The target was an SGNH hydrolase-type esterase domain-containing protein from Bacillota.

Target sequence: MRVLFIGNSHTYVNDMPELFAGMAREKGIPCEVTMIAHGGWFLHQHQKEPDVRFNILFGNYDYVVLQEHAHPFGPESVMIEAAREISKWIREAGSIPVAYMTWAEKENEAGQQQMTDAYRRMAVETGAVLASVGEEWWKYKHAHPEVEMYASDGEHASLEGSTLAARILLEAILEKEQEKEG

Starting binder sequence: NEIIVTVTLEDGTEITVTLIRQNDDPDDPRYRAEIDNPDYEIERQGTENPGFDEDNAVDVTVMLRNRDTGSEVTLQFIIFEDGSVEVVVKEFN

All structures and binding effects described here were inferred by computation, not observed in experiments.

Trial 1 introduced G46L+N49S+F52Y into the starting binder, the initial template, and predicted affinity decreased sharply. In the template, the binder's loop residue F52 lay against target V13, A151, D153 and H156, while its neighbour N49 also touched target D153. The variant could not be placed reliably. Disturbing that loop was one possible cause, as was crowding target P72 with a leucine at binder position 46.

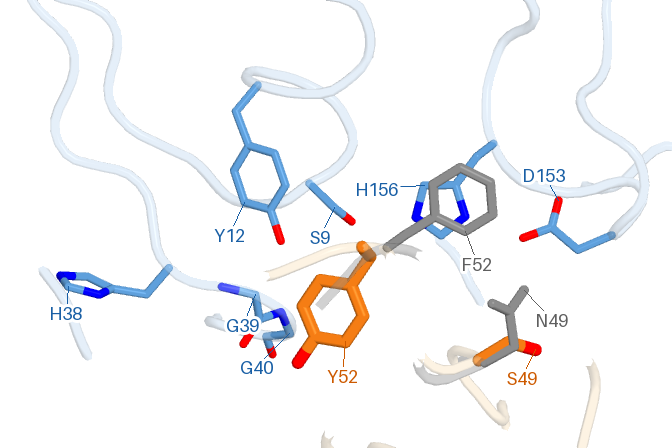
F52Y and N49S overlaid on the template's pose near target Y12, D153 and H156, with old side chains gray, new ones orange and target residues blue. Dashes in these pictures mark polar contacts in a single prediction; the description keeps to bonds found in a majority of the models.

In trial 2, D53F+T61Y+F92R sent computed binding far down. Binder T61 had hydrogen-bonded to target H69 and rested against P72, while binder F92 had covered target S77, V78 and E81. No dependable complex emerged, so I could only suspect that tyrosine was too bulky at 61 or that arginine replaced the phenyl ring poorly.

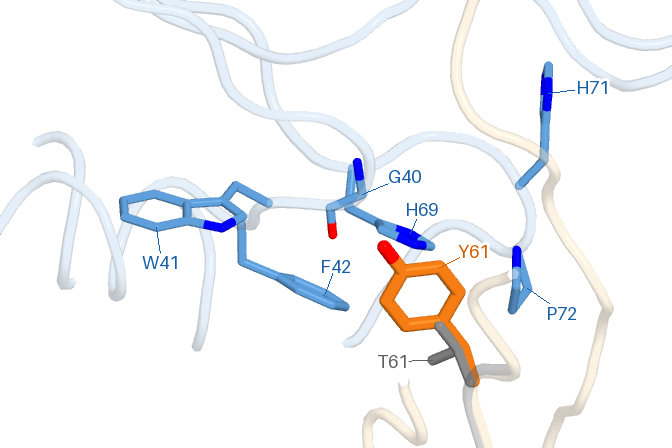
T61Y superimposed on the template's pose beside target F42, H69 and P72.

Trial 3, R30L+F52Y+D53E, was far inferior by the score. Leucine could not supply the salt bridge from binder R30 to target E155, and tyrosine again added a hydroxyl to the well-packed ring at 52. The variant's position on the target was uncertain, and the effects could not be separated.

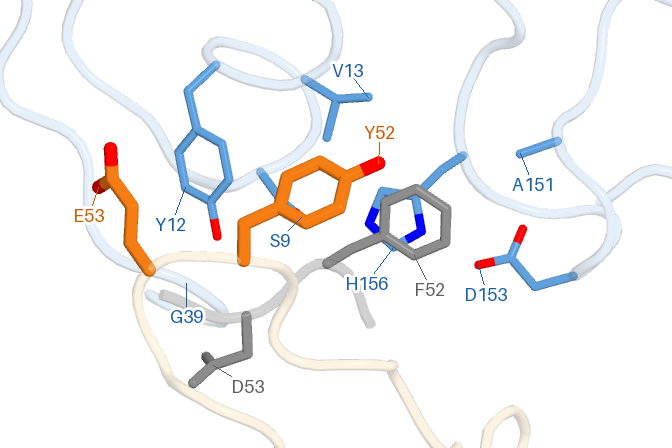
F52Y and D53E laid onto the template's pose near target Y12, V13 and D153.

With F52W+D59E in trial 4, predicted affinity decreased steeply. Binder D59 had only grazed target G40 and H69, making the loop the likelier suspect. Every variant so far with a larger ring at 52 had lacked a credible pose, which suggested limited room, although that change was never made alone.

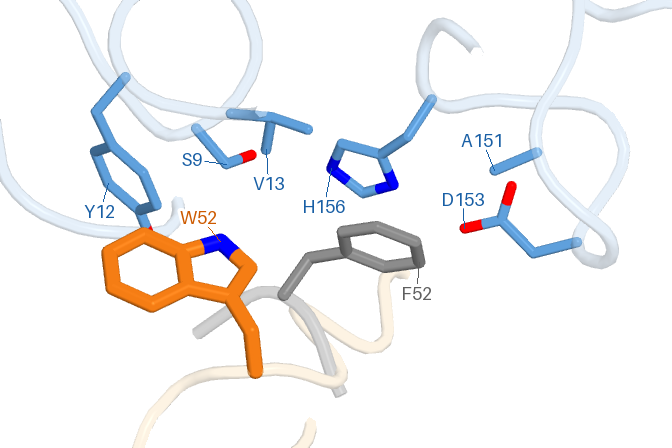
F52W on the template's pose among target V13, A151, D153 and H156.

Trial 5 combined R44F+G46A+E54R, and computed binding went down heavily. Binder R44 had formed hydrogen bonds with target Q114 and the F73 backbone, and binder E54 had formed one with target H38. Phenylalanine could not replace those of arginine, and the charge at 54 was reversed, but no trustworthy model showed which mattered.

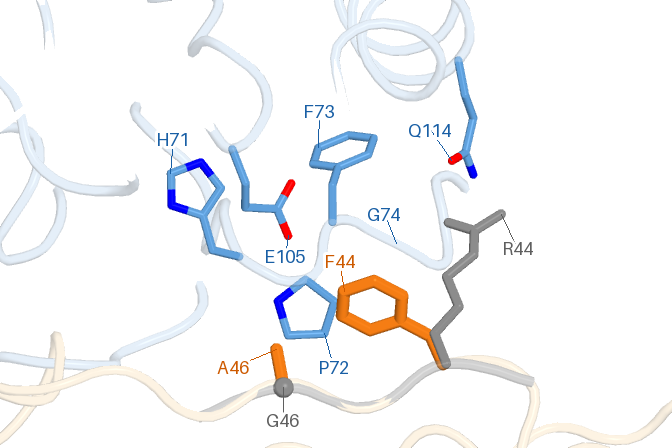
R44F and G46A overlaid on the template's pose near target P72, F73 and Q114.

The E48Q+E54Y+T74V variant of trial 6 was inferior by the score. Binder E48 had hydrogen-bonded to target H10 while sitting near the like charge of E155, and binder E54 and T74 had touched target H38 and F42, respectively. Glutamine should have eased the repulsion, but without a reliable placement the loss went unexplained.

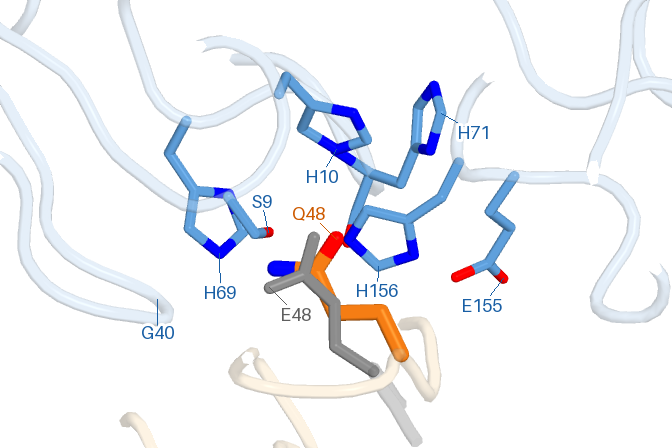
E48Q with target H10, H71, E155 and H156.

Trial 7 brought in E54Y+M63I+E72Y, and predicted affinity increased. Binder M63 had lain across target P72, F73 and G74, whereas I63 joined the new Y72 against target P75. An aromatic ring and a branched hydrocarbon are good partners for proline, which may have explained the gain. Binder Y54 made no persistent contact, and N49 and F52 lost some packing, while E48 gained a hydrogen bond to target H71. All three mutations passed into the new template.

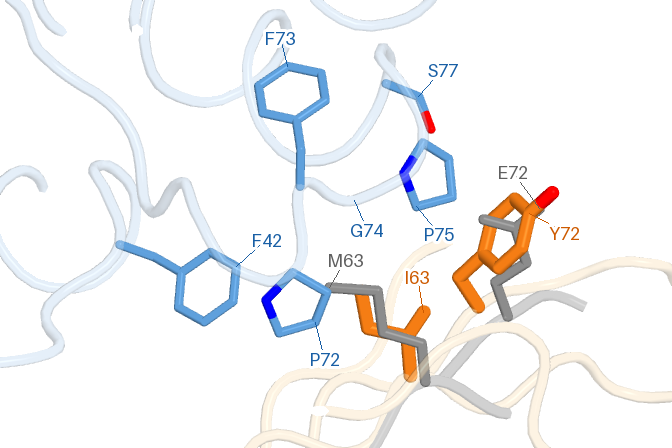
M63I and E72Y beside target P72, F73, G74 and P75.

In trial 8, T74I+K90M drove computed binding up strongly. Binder I74 met target F42 and V78 as threonine had, but with no hydroxyl to bury. Binder K90 had touched target H44 close to the positive K48; methionine kept that contact, shed the charge and also reached target F42 and Q45. Better nonpolar packing and less repulsion were both plausible contributors, and this variant became the template.

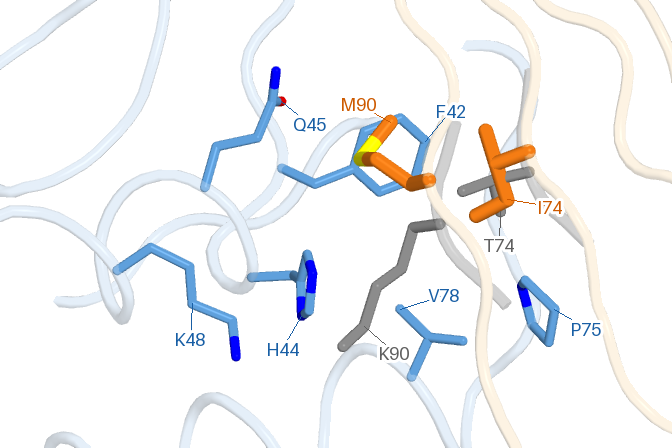
T74I and K90M with target F42, H44, Q45, K48 and V78.

Trial 9 tested I74W+Q76Y, which proved far inferior by the score. Both replaced residues had leaned on target F42, and binder Q76 had also hydrogen-bonded to the target's G40 backbone. Two large rings may have overfilled this space, though the complex was too uncertain to confirm it.

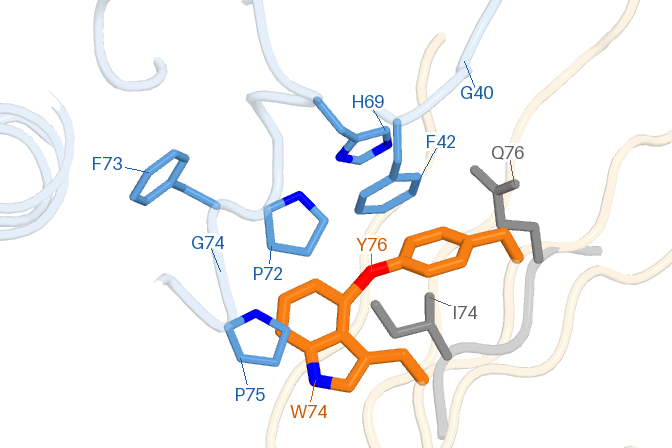
I74W and Q76Y near target G40, F42 and P75.

After R30P+F92S in trial 10, predicted affinity decreased greatly. Proline gave up both the salt bridge to target E155 and a hydrogen bond to the D153 backbone. Serine merely brushed target V78, where binder F92 had covered both that residue and target H44. Binder Q76 also came away from target F42. Any of these losses could have mattered, and a new hydrogen bond from binder D59 to target H69 evidently did not compensate.

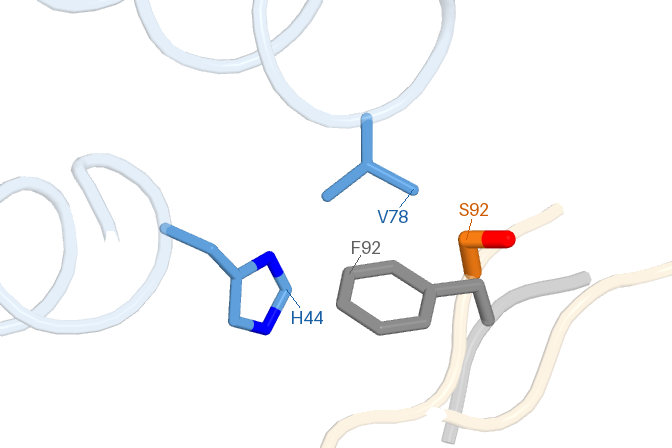
F92S opposite target H44 and V78.

Trial 11, R44A+E48R, left computed binding about level, and the template stood. Alanine still touched target P72 but lost the hydrogen bond to the F73 backbone. Binder R48 exchanged hydrogen bonds with target H10 and H71 for packing against G39 and G40, staying in touch with H156. Binder N49 and F52 regained some contacts, so the lost bonds were perhaps either dispensable or offset.

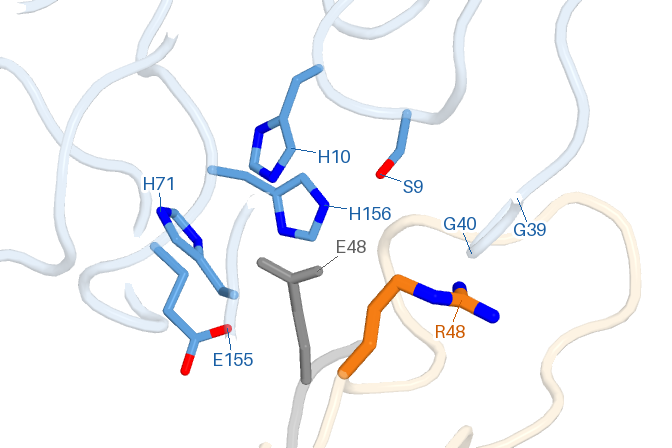
E48R among target H10, G39, G40, H71 and H156.

With R44K+E48I+F52I in trial 12, predicted affinity was essentially unchanged. Lysine preserved arginine's contacts and added a hydrogen bond to target Q114. Binder I48 lay against target E155 and H156 without hydrogen bonding, and binder I52 met target Y12. Position 48 again seemed not to need an acid, and none of these mutations was kept.

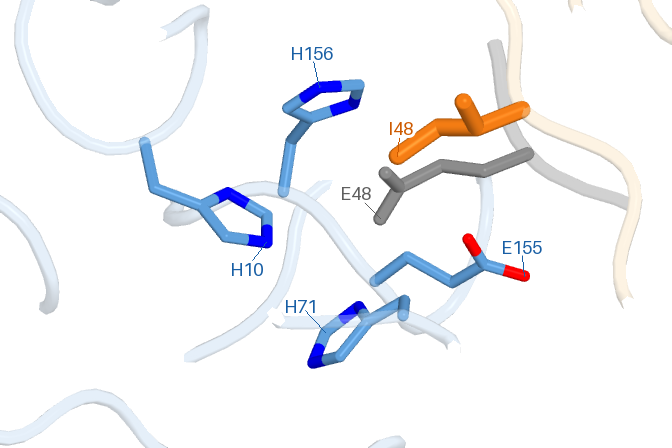
E48I beside target H10, H71, E155 and H156.

Trial 13 made R44V+T47N+T61H, and computed binding went down markedly. Binder H61 retained threonine's contacts with target F42, H69 and P72, including the hydrogen bond, and binder N47 only skimmed the surface. Valine lost the bond to target F73, as alanine had without a net penalty. The contacts explained little, although binder Q76 leaving target F42 hinted at crowding by the larger histidine.

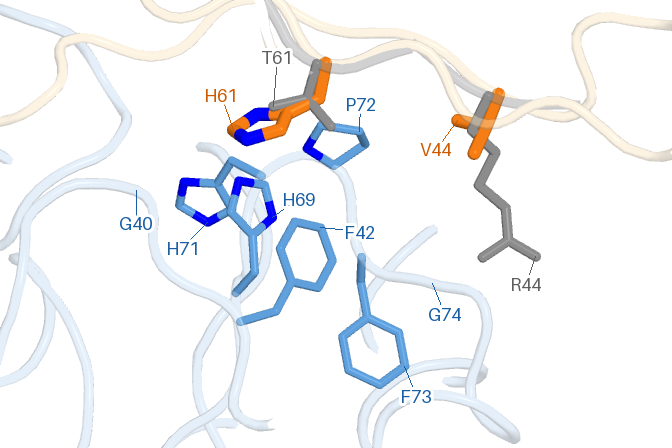
T61H and R44V with target F42, H69, P72 and F73.

In trial 14, E48S+I74L roughly tied with the template by the score and was not adopted. Serine hydrogen-bonded to the backbone of target H71, while neighbouring binder N49 picked up target D153, E155 and H156, possibly covering for the missing glutamate. Leucine held target F42 and V78 and added P75, consistent with either medium-sized aliphatic residue suiting position 74.

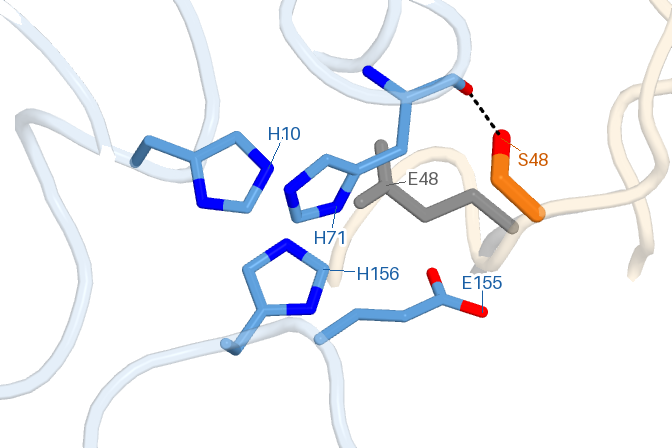
E48S near target H10, H71, E155 and H156.

Trial 15 paired E48Q+Y72L, and predicted affinity decreased. Glutamine hydrogen-bonded to target H69 instead of H10 and H71. Leucine still touched target P75, but binder I63 slipped off target G74. Given the tolerance seen at 48, losing the tyrosine ring was a reasonable explanation, although both variants containing E48Q had fared worse, so glutamine could not be cleared.

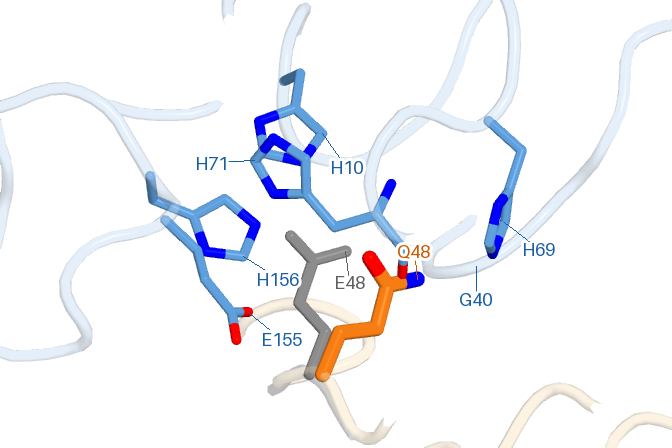
E48Q with target H10, H69, H71 and E155.

The binder mutations R44E+Q45V+F92V made trial 16 inferior by the score. Binder E44 lost the hydrogen bond to target F73, V45 had no lasting contact, and R30 lost its salt bridge to target E155. Binder V92 still reached target H44 and V78, presumably with less surface than phenylalanine. Several modest losses may have added up.

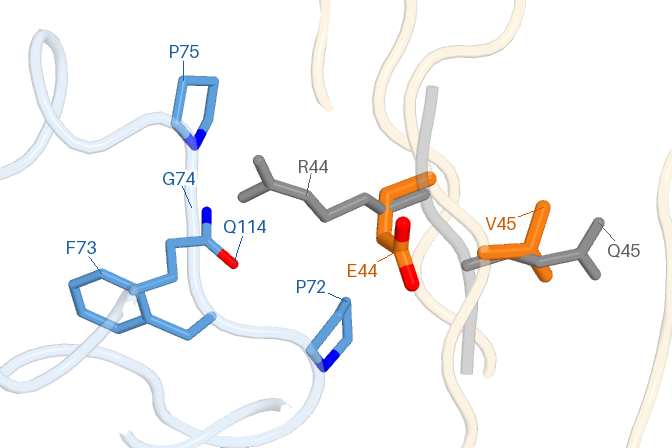
Binder R44E and Q45V near target P72, F73 and Q114.

For F52W+I74E in trial 17, computed binding went far down. Tryptophan settled against target Y12, which phenylalanine had scarcely reached. Binder E74 hydrogen-bonded to target H44 but lost V78 and put a carboxylate against F42, from which binder M90 withdrew. Burying charge in this nonpolar patch seemed the likelier cost, though tryptophan may have contributed.

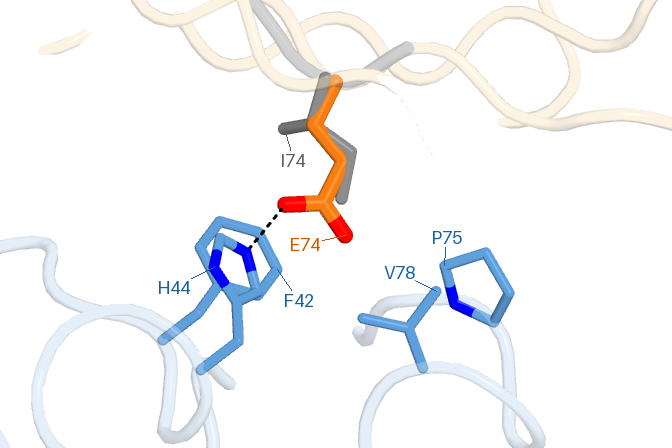
I74E among target F42, H44, P75 and V78.

Trial 18 applied R44L+F52R+D59I, and predicted affinity increased. Leucine traded the hydrogen bond to target F73 for packing across P72 and G74, whereas alanine, valine and glutamate there had reached only P72. Binder R52 had no stable partner, I59 only grazed target G39 and G40, and binder I63 lost touch with target G74. The leucine's nonpolar fit was the most visible explanation, but it was not isolated, and all three mutations were kept.

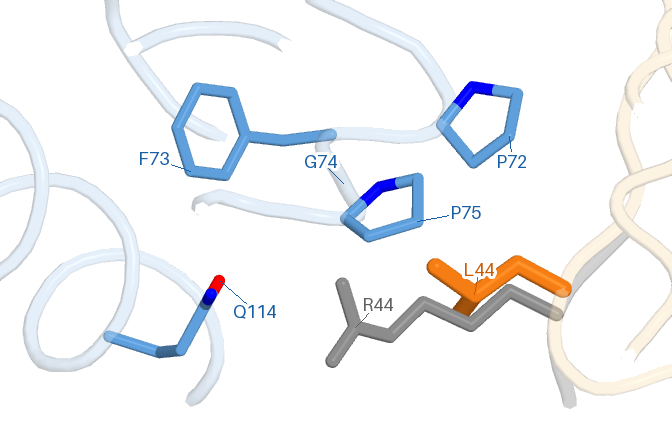
R44L beside target P72, F73, G74 and P75.

The best design was that of trial 18, far superior to the start by the score and with a confidently modelled interface. It carried R44L+F52R+E54Y+D59I+M63I+E72Y+T74I+K90M.

Final binder sequence: NEIIVTVTLEDGTEITVTLIRQNDDPDDPRYRAEIDNPDYEIELQGTENPGRDYDNAVIVTVILRNRDTGSYVILQFIIFEDGSVEVVVMEFN

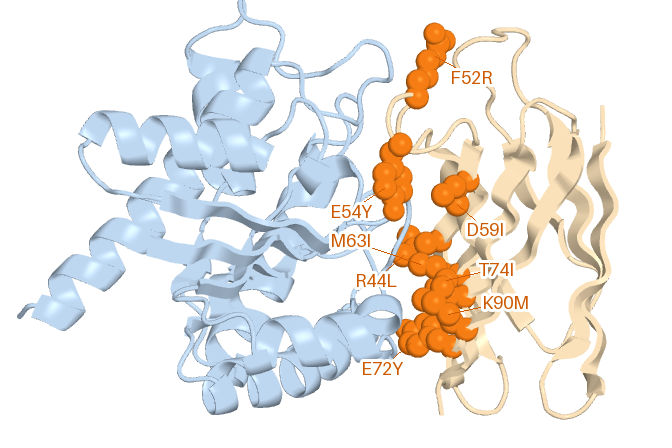
The whole final complex, with the target pale blue, the binder pale orange and side chains that differ from the start as orange spheres.

Overall, the predictions favored nonpolar coverage of two neighbouring target surfaces. Around target F42, H44, Q45 and V78, they preferred isoleucine or leucine at binder position 74, uncharged methionine at 90 and phenylalanine at 92. Along the target loop from P72 to P75, they preferred binder L44, I63 and Y72. Because mutations always came in groups, these preferences were inferred from combinations.

The favored designs also kept three polar anchors: binder R30 to target E155 and D153, the small binder T61 to target H69, and binder Q76 to the target's G40 backbone. Binder position 48 accepted quite different side chains, and 52 accepted isoleucine or arginine once its original packing had gone; in the final model, binder P50 and Y54 held that loop against target G39. The predictions disfavored combinations that put an acid at 74, large rings at 61, 74 or 76, tyrosine or tryptophan at 52, or a small or charged residue at 92, as well as those that removed the arginine at 30.